# Reshaping a nanobody against a YbjN domain protein

The target is a YbjN domain-containing protein from Cytophagales.

Target sequence: MNRKKLENIESLLQELSVELHGQYTEYSDDTVILTVPVDKDETEFQSVKGYVVDKEPGKQVVILTGTVCTLHDHPSVDYLDLLKRNYQMVYCKLTITDEDYLEVEAATYYNYATADEVEAMIKEVATRTYELKKEFK

Starting nanobody, numbered sequentially along the chain: QVQLVESGGGLVRTGGSLRLSCAASGSIDGINMAKWYRQAPGLQREWIATIFRNGFVKYASSVEGRFTGSRENEETVYLYLNNLEPEDTAVYYCEVNMLIYDPDYWGQGTQVTVSS

The predicted pose of the binder on its target:
């Protein structure tokens, strides 16, 4: 199946932020921030970090993440429940970093992804992160 | 660790102007997103503006054209209130979000009173 080739992952993310009525910001040399609305009235926003890693020569992966909380503030969290929630997600997974942050992550090989798929990934990461942040307050 | 201080409120006459300030200290990566709200007695809190990290500002329709948000630096944002009307009387709040850590931080609020 032929997929639309991505000319530049940063350029795509910037265009998609505009289409989502969001904002695009460079955060560091290899990380960008997409801040997109998560409610119908576009008054609530969620930031999503975007970056690229090399998995194999010529195969780069775009990674989109949202940080929910530090698990140090939630010693009674039900990890089995968190794992079960992954079953309900389309593009996303709940992950725990080496620094004990709970994150929502979506990843794809950028050479094979369509713009529509990356847009859907951004929206799911933003929505799930926003909802979980409110839950884990 | 993060301390959020709002200031700049006061008493002004109809048609007057004020500059509200929201300063966050103790943050590792500064303000990612700042939201301004206001609340008059007996009413629900009203969203007014969102100032994004890149300096773009989105406004509520009730204040668009009269209020201007800006980002001074990584730790400080402003809200310029122009052509104030008595209906703008409220406590104005800043809520900020940092990227790496933490839920939203809220300030104590700053009172704006507009006399006729």

All the structures and binding outcomes here come from computation, and none has been measured.

## CDR1 and CDR2 on the target's strands

What does Asn32→Tyr do in the nanobody's CDR1? The candidate ranks lower than the starting design, which remains the running best. Asn32 hydrogen-bonds to target Ser47, whereas tyrosine only rests against it, and the binder's neighbouring Met33 loses contact with target Thr35. A bulky ring seems a poor substitute for a small polar group here.

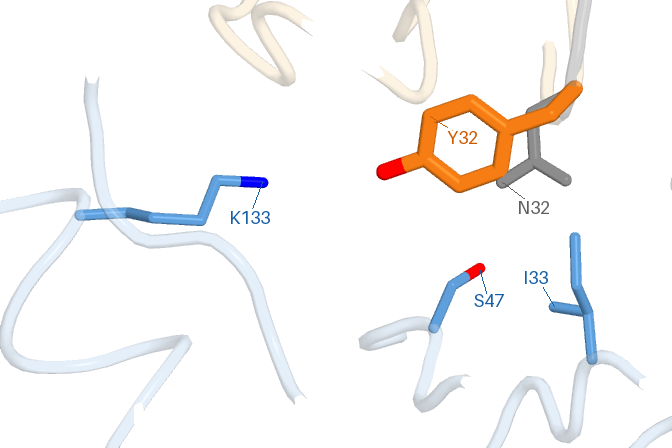
Asn32→Tyr near target Ile33, Ser47 and Lys133, with the old side chain in gray, the new one in orange and target residues in blue. These views use one predicted model apiece and draw its polar contacts as dashes; the description keeps to bonds found in a majority of the models.

What happens when Arg53→Gly removes a side chain from CDR2? The ranking hardly moves, so arginine stays. Arg53 lies against target Thr25 and Tyr27, while glycine only grazes Thr25. Elsewhere, binder Asn32 gains a hydrogen bond to target Thr35 and binder Asn54 settles against target Gln23, which may offset the loss.

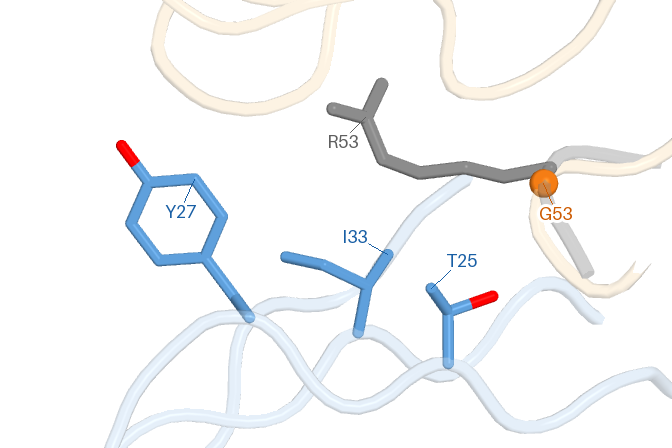
Arg53→Gly beside target Thr25, Tyr27 and Ile33.

How does Phe52→Ile fare next door? It scores level with the running best and is not kept. Isoleucine covers the same target residues as the ring, Gln23, Thr35 and Phe45, although some surrounding contacts shift. This suggests that a branched hydrophobic side chain can do much the same job as an aromatic one.

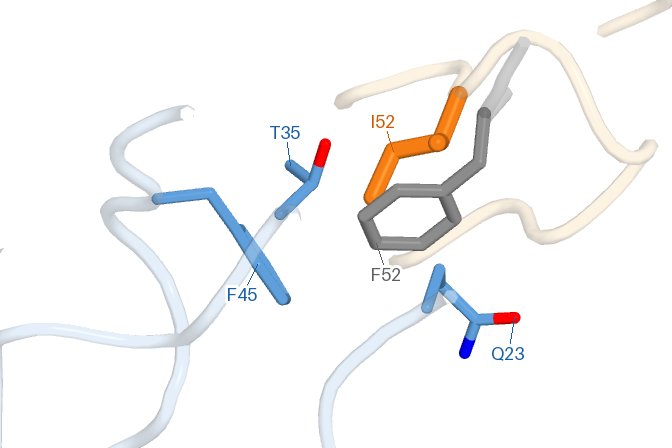
Phe52→Ile with target Gln23, Thr35 and Phe45.

And Arg53→His? The modelled interface improves, making this candidate the running best. Histidine keeps the contact with target Thr25 but gives up Tyr27. Binder Asn32 moves its hydrogen bond from target Ser47 to Thr35, and binder Asp102 takes up Ser47. Since histidine itself touches less of the target, the benefit may come from these rearranged hydrogen bonds.

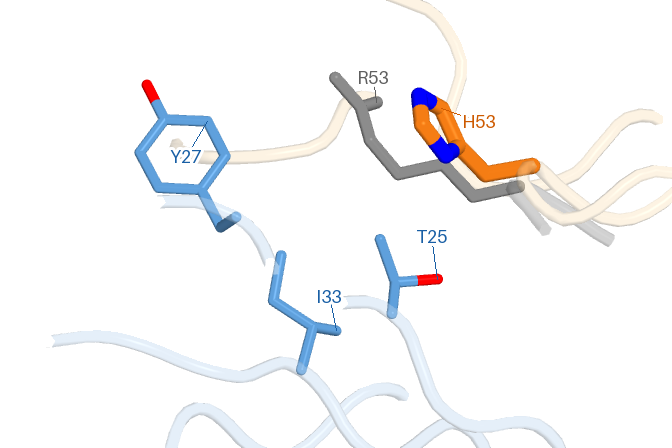
Arg53→His alongside target Thr25, Tyr27 and Ile33.

## Side chains across the three loops

With His53 in place, what does Tyr101→Leu change in CDR3? Predicted binding stays about the same, and the swap is set aside. The binder's tyrosine touches target Thr67, Cys69 and the target's own Tyr101, and hydrogen-bonds to the backbone of target Thr70. Leucine retains only the contact with target Tyr101, so the ring's other interactions appear to add little overall.

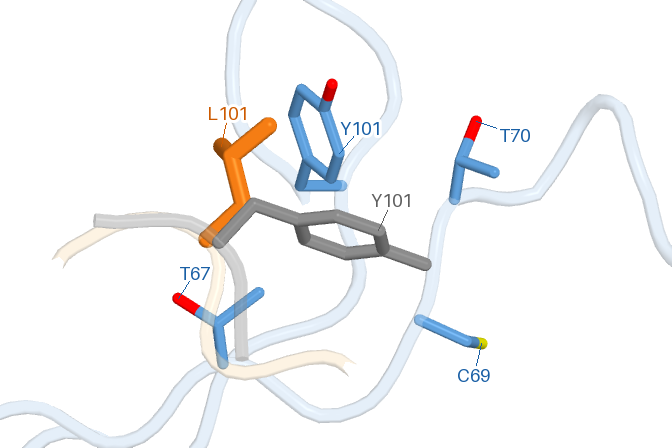
Binder Tyr101→Leu among target Thr67, Cys69, Thr70 and Tyr101.

What is the effect of Lys35→Tyr in CDR1? It is predicted to weaken binding, and lysine stays. A salt bridge to target Glu44 gives way to a hydrogen bond with the backbone of target Phe45. Binder Asp102 also loses its hydrogen bonds to target Gln46 and Ser47. A positive charge probably suits this acidic target loop better than a neutral ring.

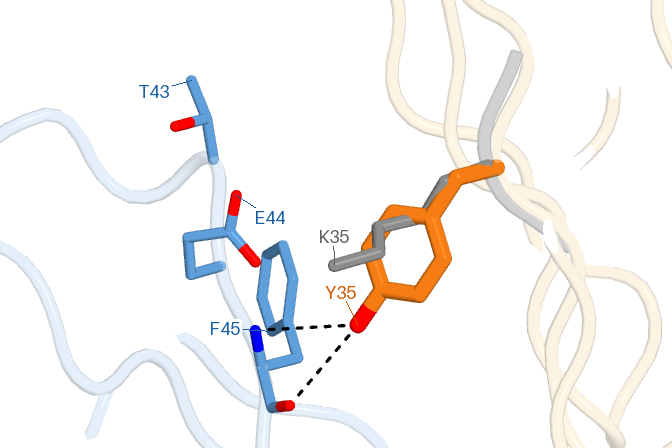
Lys35→Tyr next to target Thr43, Glu44 and Phe45.

How does His53→Phe, one ring for another, compare? It scores below the running best. Both rings lean on target Thr25, but with phenylalanine, binder Asn32 switches back from target Thr35 to Ser47, and binder Asp102 loses its bond to that serine. This undoes the rearrangement that came with histidine, supporting the idea that those hydrogen bonds matter.

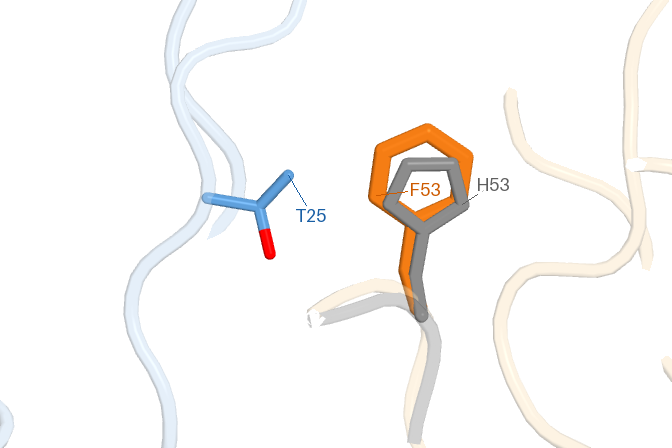
His53→Phe against target Thr25.

What about Asn32→Arg in CDR1? This candidate ranks far lower and is dropped. Asparagine hydrogen-bonds to target Thr35 in the running best, but the arginine version cannot be placed reliably on the target, so there are no new contacts to inspect. Taken with the tyrosine result, it suggests that large side chains fit poorly here.

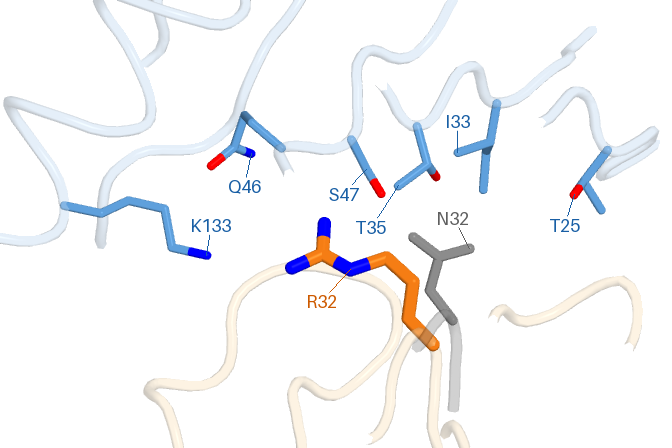
Asn32→Arg with nearby target residues including Ile33, Thr35 and Ser47.

Does it matter if Ile100→Leu moves a side-chain branch in CDR3? The modelled interface is essentially as good as before, and Ile100 stays. Either isomer sits against target Tyr27. Leucine adds a hydrogen bond from its backbone to target Lys49, and binder Lys58 regains contact with target Phae45, but these bring no clear advantage.

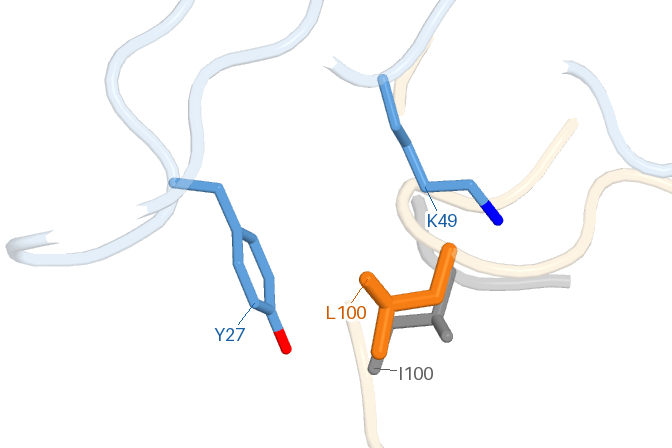
Ile100→Leu near target Tyr27 and Lys49.

## Around the target's Phe45 and Thr67

What comes of Thr50→Ile/Pro103→Leu, which changes CDR2 and CDR3 together? The pair is predicted to strengthen binding, and both swaps join His53 in the running best. Neither old residue touches the target consistently. Now Ile50 nestles against target Thr43 and Phe45, while Leu103 reaches target Thr67. Binder Lys35 and Asp102 also gain hydrogen bonds to the target backbone, at Thr43 and Thr67 respectively. Added hydrophobic contact is a plausible cause, though neither swap is tested alone and the credit cannot be divided.

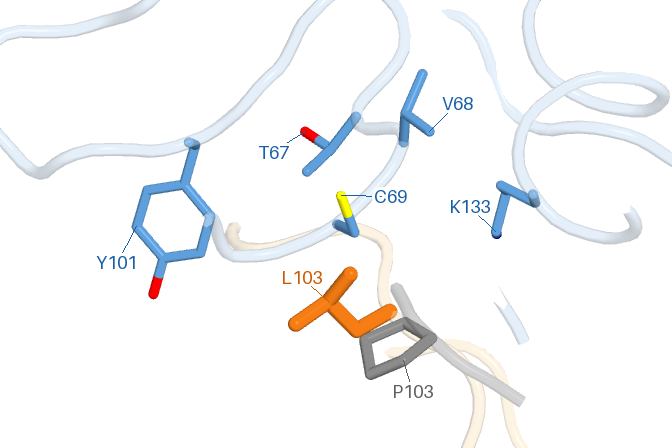
Pro103→Leu with target Thr67, Val68, Cys69, Tyr101 and Lys133.

Where does Lys35→Arg/Phe52→Asn land? It scores far below the running best and is discarded. Before the swaps, Lys35 forms a salt bridge with target Glu44 and a hydrogen bond to the backbone of Thr43, while Phe52 covers target Gln23, Thr35 and Phe45. Afterwards, no dependable bound arrangement emerges. Arginine preserves a charge and asparagine removes a hydrophobic ring, but this candidate alone cannot show which is responsible.

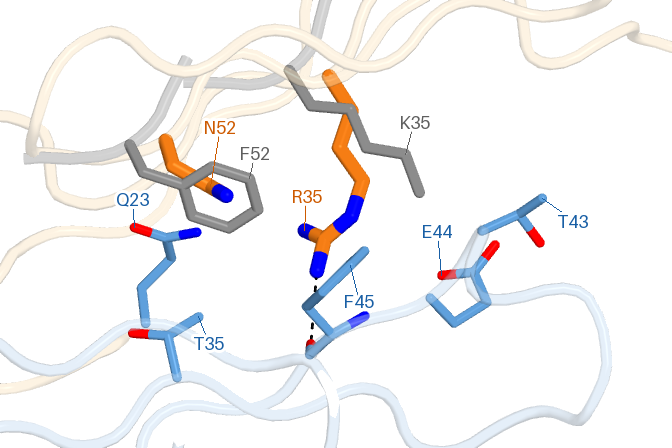
Lys35→Arg/Phe52→Asn with target Gln23, Thr35, Thr43, Glu44 and Phe45.

## Along CDR2

What does His53→Tyr bring? It is expected to make little difference, so histidine remains. Tyrosine keeps the contact with target Thr25, while binder Phe56 slips off target Gln23. Unlike phenylalanine in the earlier design, it leaves the hydrogen bonds of binder Asn32 and Asp102 intact. Ring size alone therefore does not seem to explain this position's preferences.

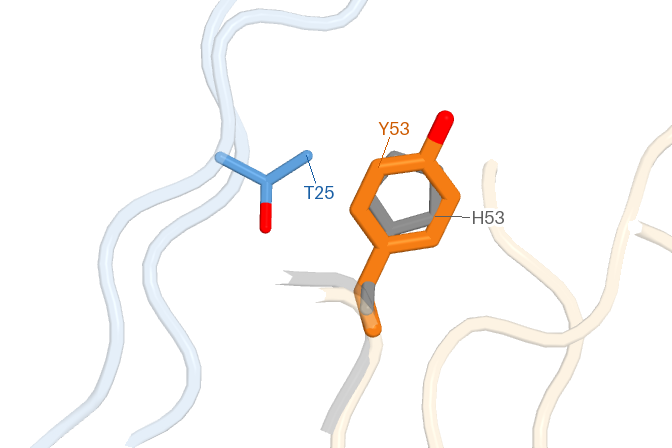
His53→Tyr beside target Thr25.

How does Phe52→Asn behave on its own? The modelled interface deteriorates sharply, and Phe52 is retained. Asparagine still touches target Gln23 but no longer reaches Thr35 or Phe45. Binder Asn54 and Phe56 also let go of target Gln23, which bonds to binder Asn32 and His53 instead. Given that isoleucine is tolerated, the position probably needs hydrophobic bulk. This swap could account for the earlier pair's fall, leaving the effect of Lys35→Arg unknown.

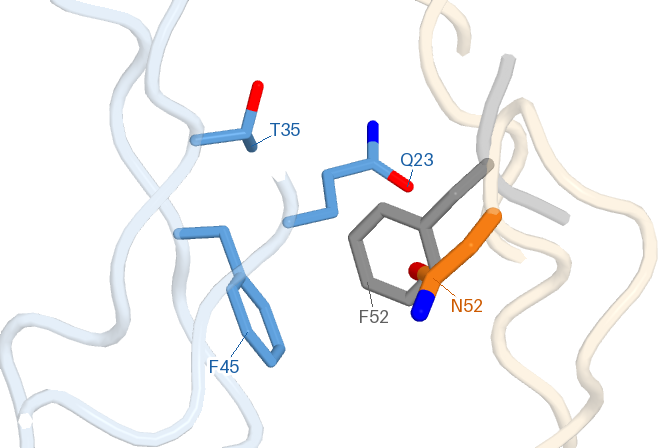
Phe52→Asn facing target Gln23, Thr35 and Phe45.

What if Lys58→Asp reverses a charge in CDR2? The swap is expected to hurt and is not adopted. Lysine lies along target Glu42 and Phe45, whereas the shorter aspartate only brushes Glu42. Binder Phe56 loses its contact with target Gln23 too. Reduced reach and repulsion from the acidic target loop are both likely contributors.

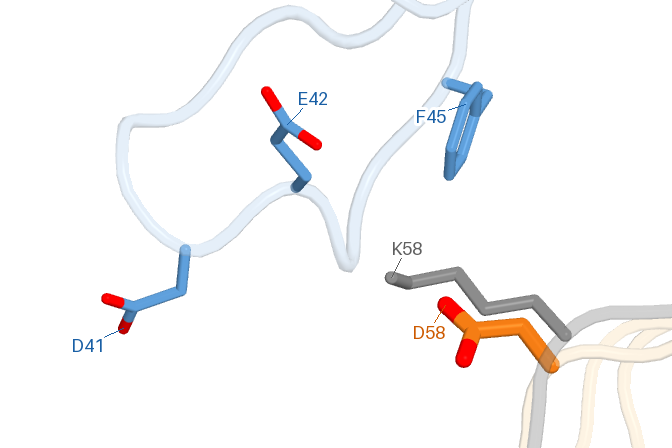
Lys58→Asp near target Asp41, Glu42 and Phe45.

## Along CDR3

What does the extra length of Asp102→Glu do? The candidate ranks about even with the running best, which keeps aspartate. Asp102 hydrogen-bonds to target Gln46 and Ser47 and forms a salt bridge with target Lys133. Glutamate gives these up and rests on target Lys49, but preserves a hydrogen bond to the backbone of target Thr67 and another from its own backbone to Lys133. The contacts do not explain why the losses cost so little.

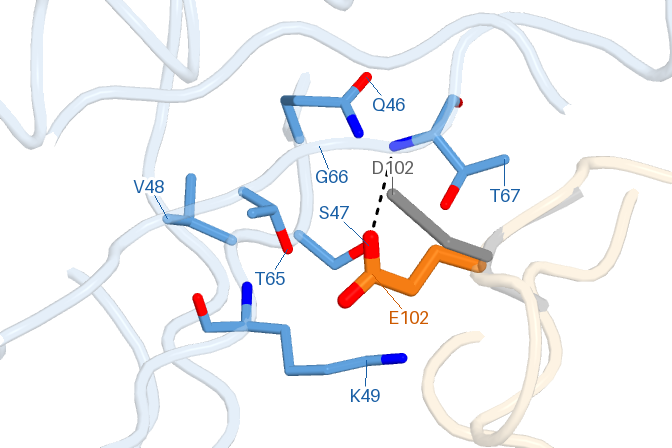
Asp102→Glu among target residues including Gln46, Ser47, Lys49 and Thr67.

How about an aromatic ring, through Leu99→Tyr? Predicted binding is little changed, so leucine stays. Tyrosine holds on to target Tyr27 and Ile33 and extends to Thr25, while binder Phe56 parts from target Gln23. There appears to be room for the larger side chain, but no net reward for it.

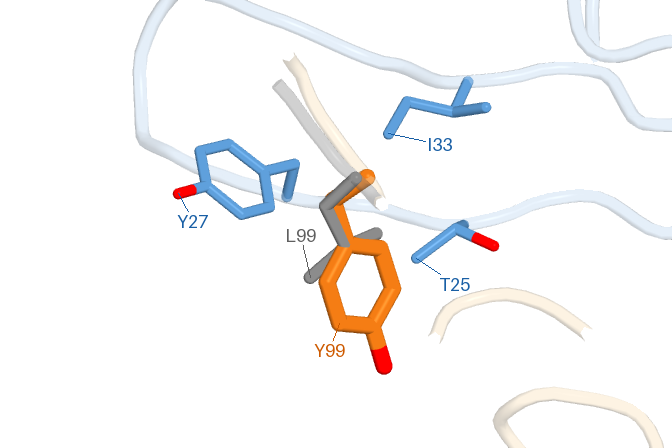
Leu99→Tyr with target Thr25, Tyr27 and Ile33.

What follows when Tyr101→Ser takes a ring off the binder? The candidate ranks higher and becomes the running best. Serine gives up the contact with target Tyr101 but keeps the hydrogen bond from its backbone to target Thr67, and binder Asp104 now lies against target Lys133. A small residue may let CDR3 settle more comfortably, which would fit the neutral result for the still bulky leucine, though the contacts do not establish this.

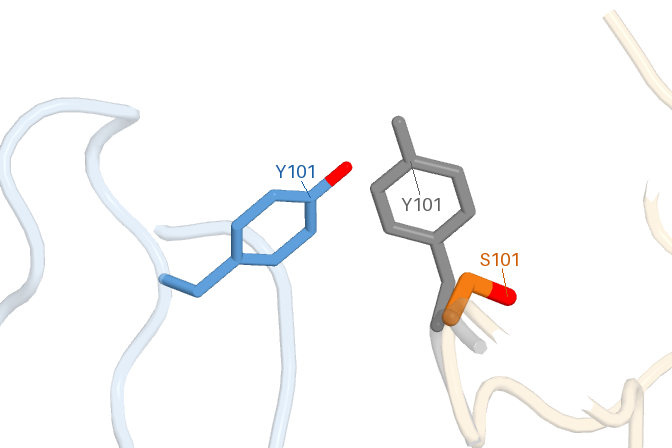
Binder Tyr101→Ser opposite the target's Tyr101.

How does Asp102→Trp fare beside the new serine? It is predicted to weaken binding and is not kept. Tryptophan spreads over target Ser47, Val48, Lys49 and Thr67, but of aspartate's polar interactions only the backbone bond to target Lys133 survives. Binder Leu99 and Ile100 also lose touch with target Ile33 and Tyr27, respectively. Since glutamate is tolerated, the likely problem is the missing charge, the ring's bulk or both.

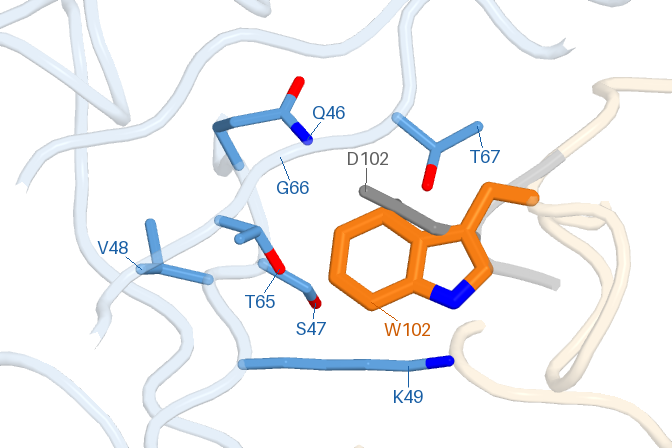
Asp102→Trp with target residues including Ser47, Val48, Lys49 and Thr67.

## The whole interface

The best design overall carries Thr50→Ile/Arg53→His/Tyr101→Ser/Pro103→Leu. It ranks far above the starting nanobody, and its interface is predicted with confidence.

Final sequence: QVQLVESGGGLVRTGGSLRLSCAASGSIDGINMAKWYRQAPGLQREWIAIIFHNGFVKYASSVEGRFTGSRENEETVYLYLNNLEPEDTAVYYCEVNMLISDLDYWGQGTQVTVSS

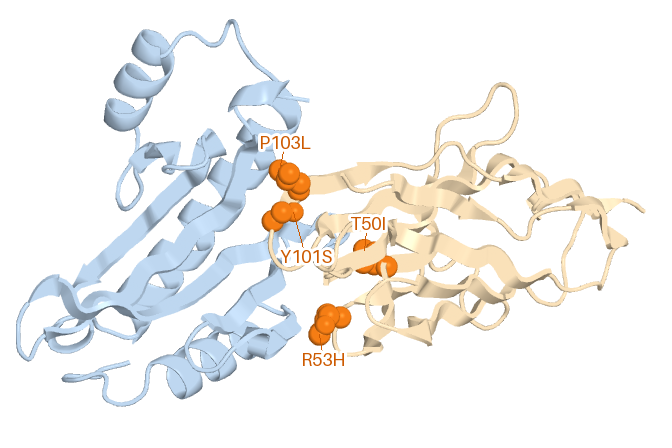
The final complex, with the target in pale blue, the binder in pale orange and the side chains that differ from the start as orange spheres.

The predictions favor hydrophobic cover over target Phe45 and its neighbours Thr35 and Thr43, supplied by binder Met33, Trp47, Ile50 and Phe52. Position 52 makes the clearest case, accepting phenylalanine or isoleucine but faring much worse with asparagine. Beside the target's acidic Glu42 and Glu44, lysine is preferred to tyrosine at binder position 35 and to aspartate at 58. The binder's small, polar Asn32 outranks both larger replacements, and histidine suits position 53, with tyrosine comparable.

In CDR3, the favored design places hydrophobic Leu99 and Ile100 on target Tyr27 and Leu103 on target Cys69, although the benefit of Leu103 is seen only together with Ile50. Binder position 101 does best as a small serine that bonds through its backbone, and 102 as an acidic residue, with Asp102 and Asp104 both pairing with target Lys133. The changes to avoid, by these predictions, are large side chains at binder position 32, loss of the positive charge at 35 or 58, a small polar residue at 52, phenylalanine at 53 and a bulky neutral ring at 102.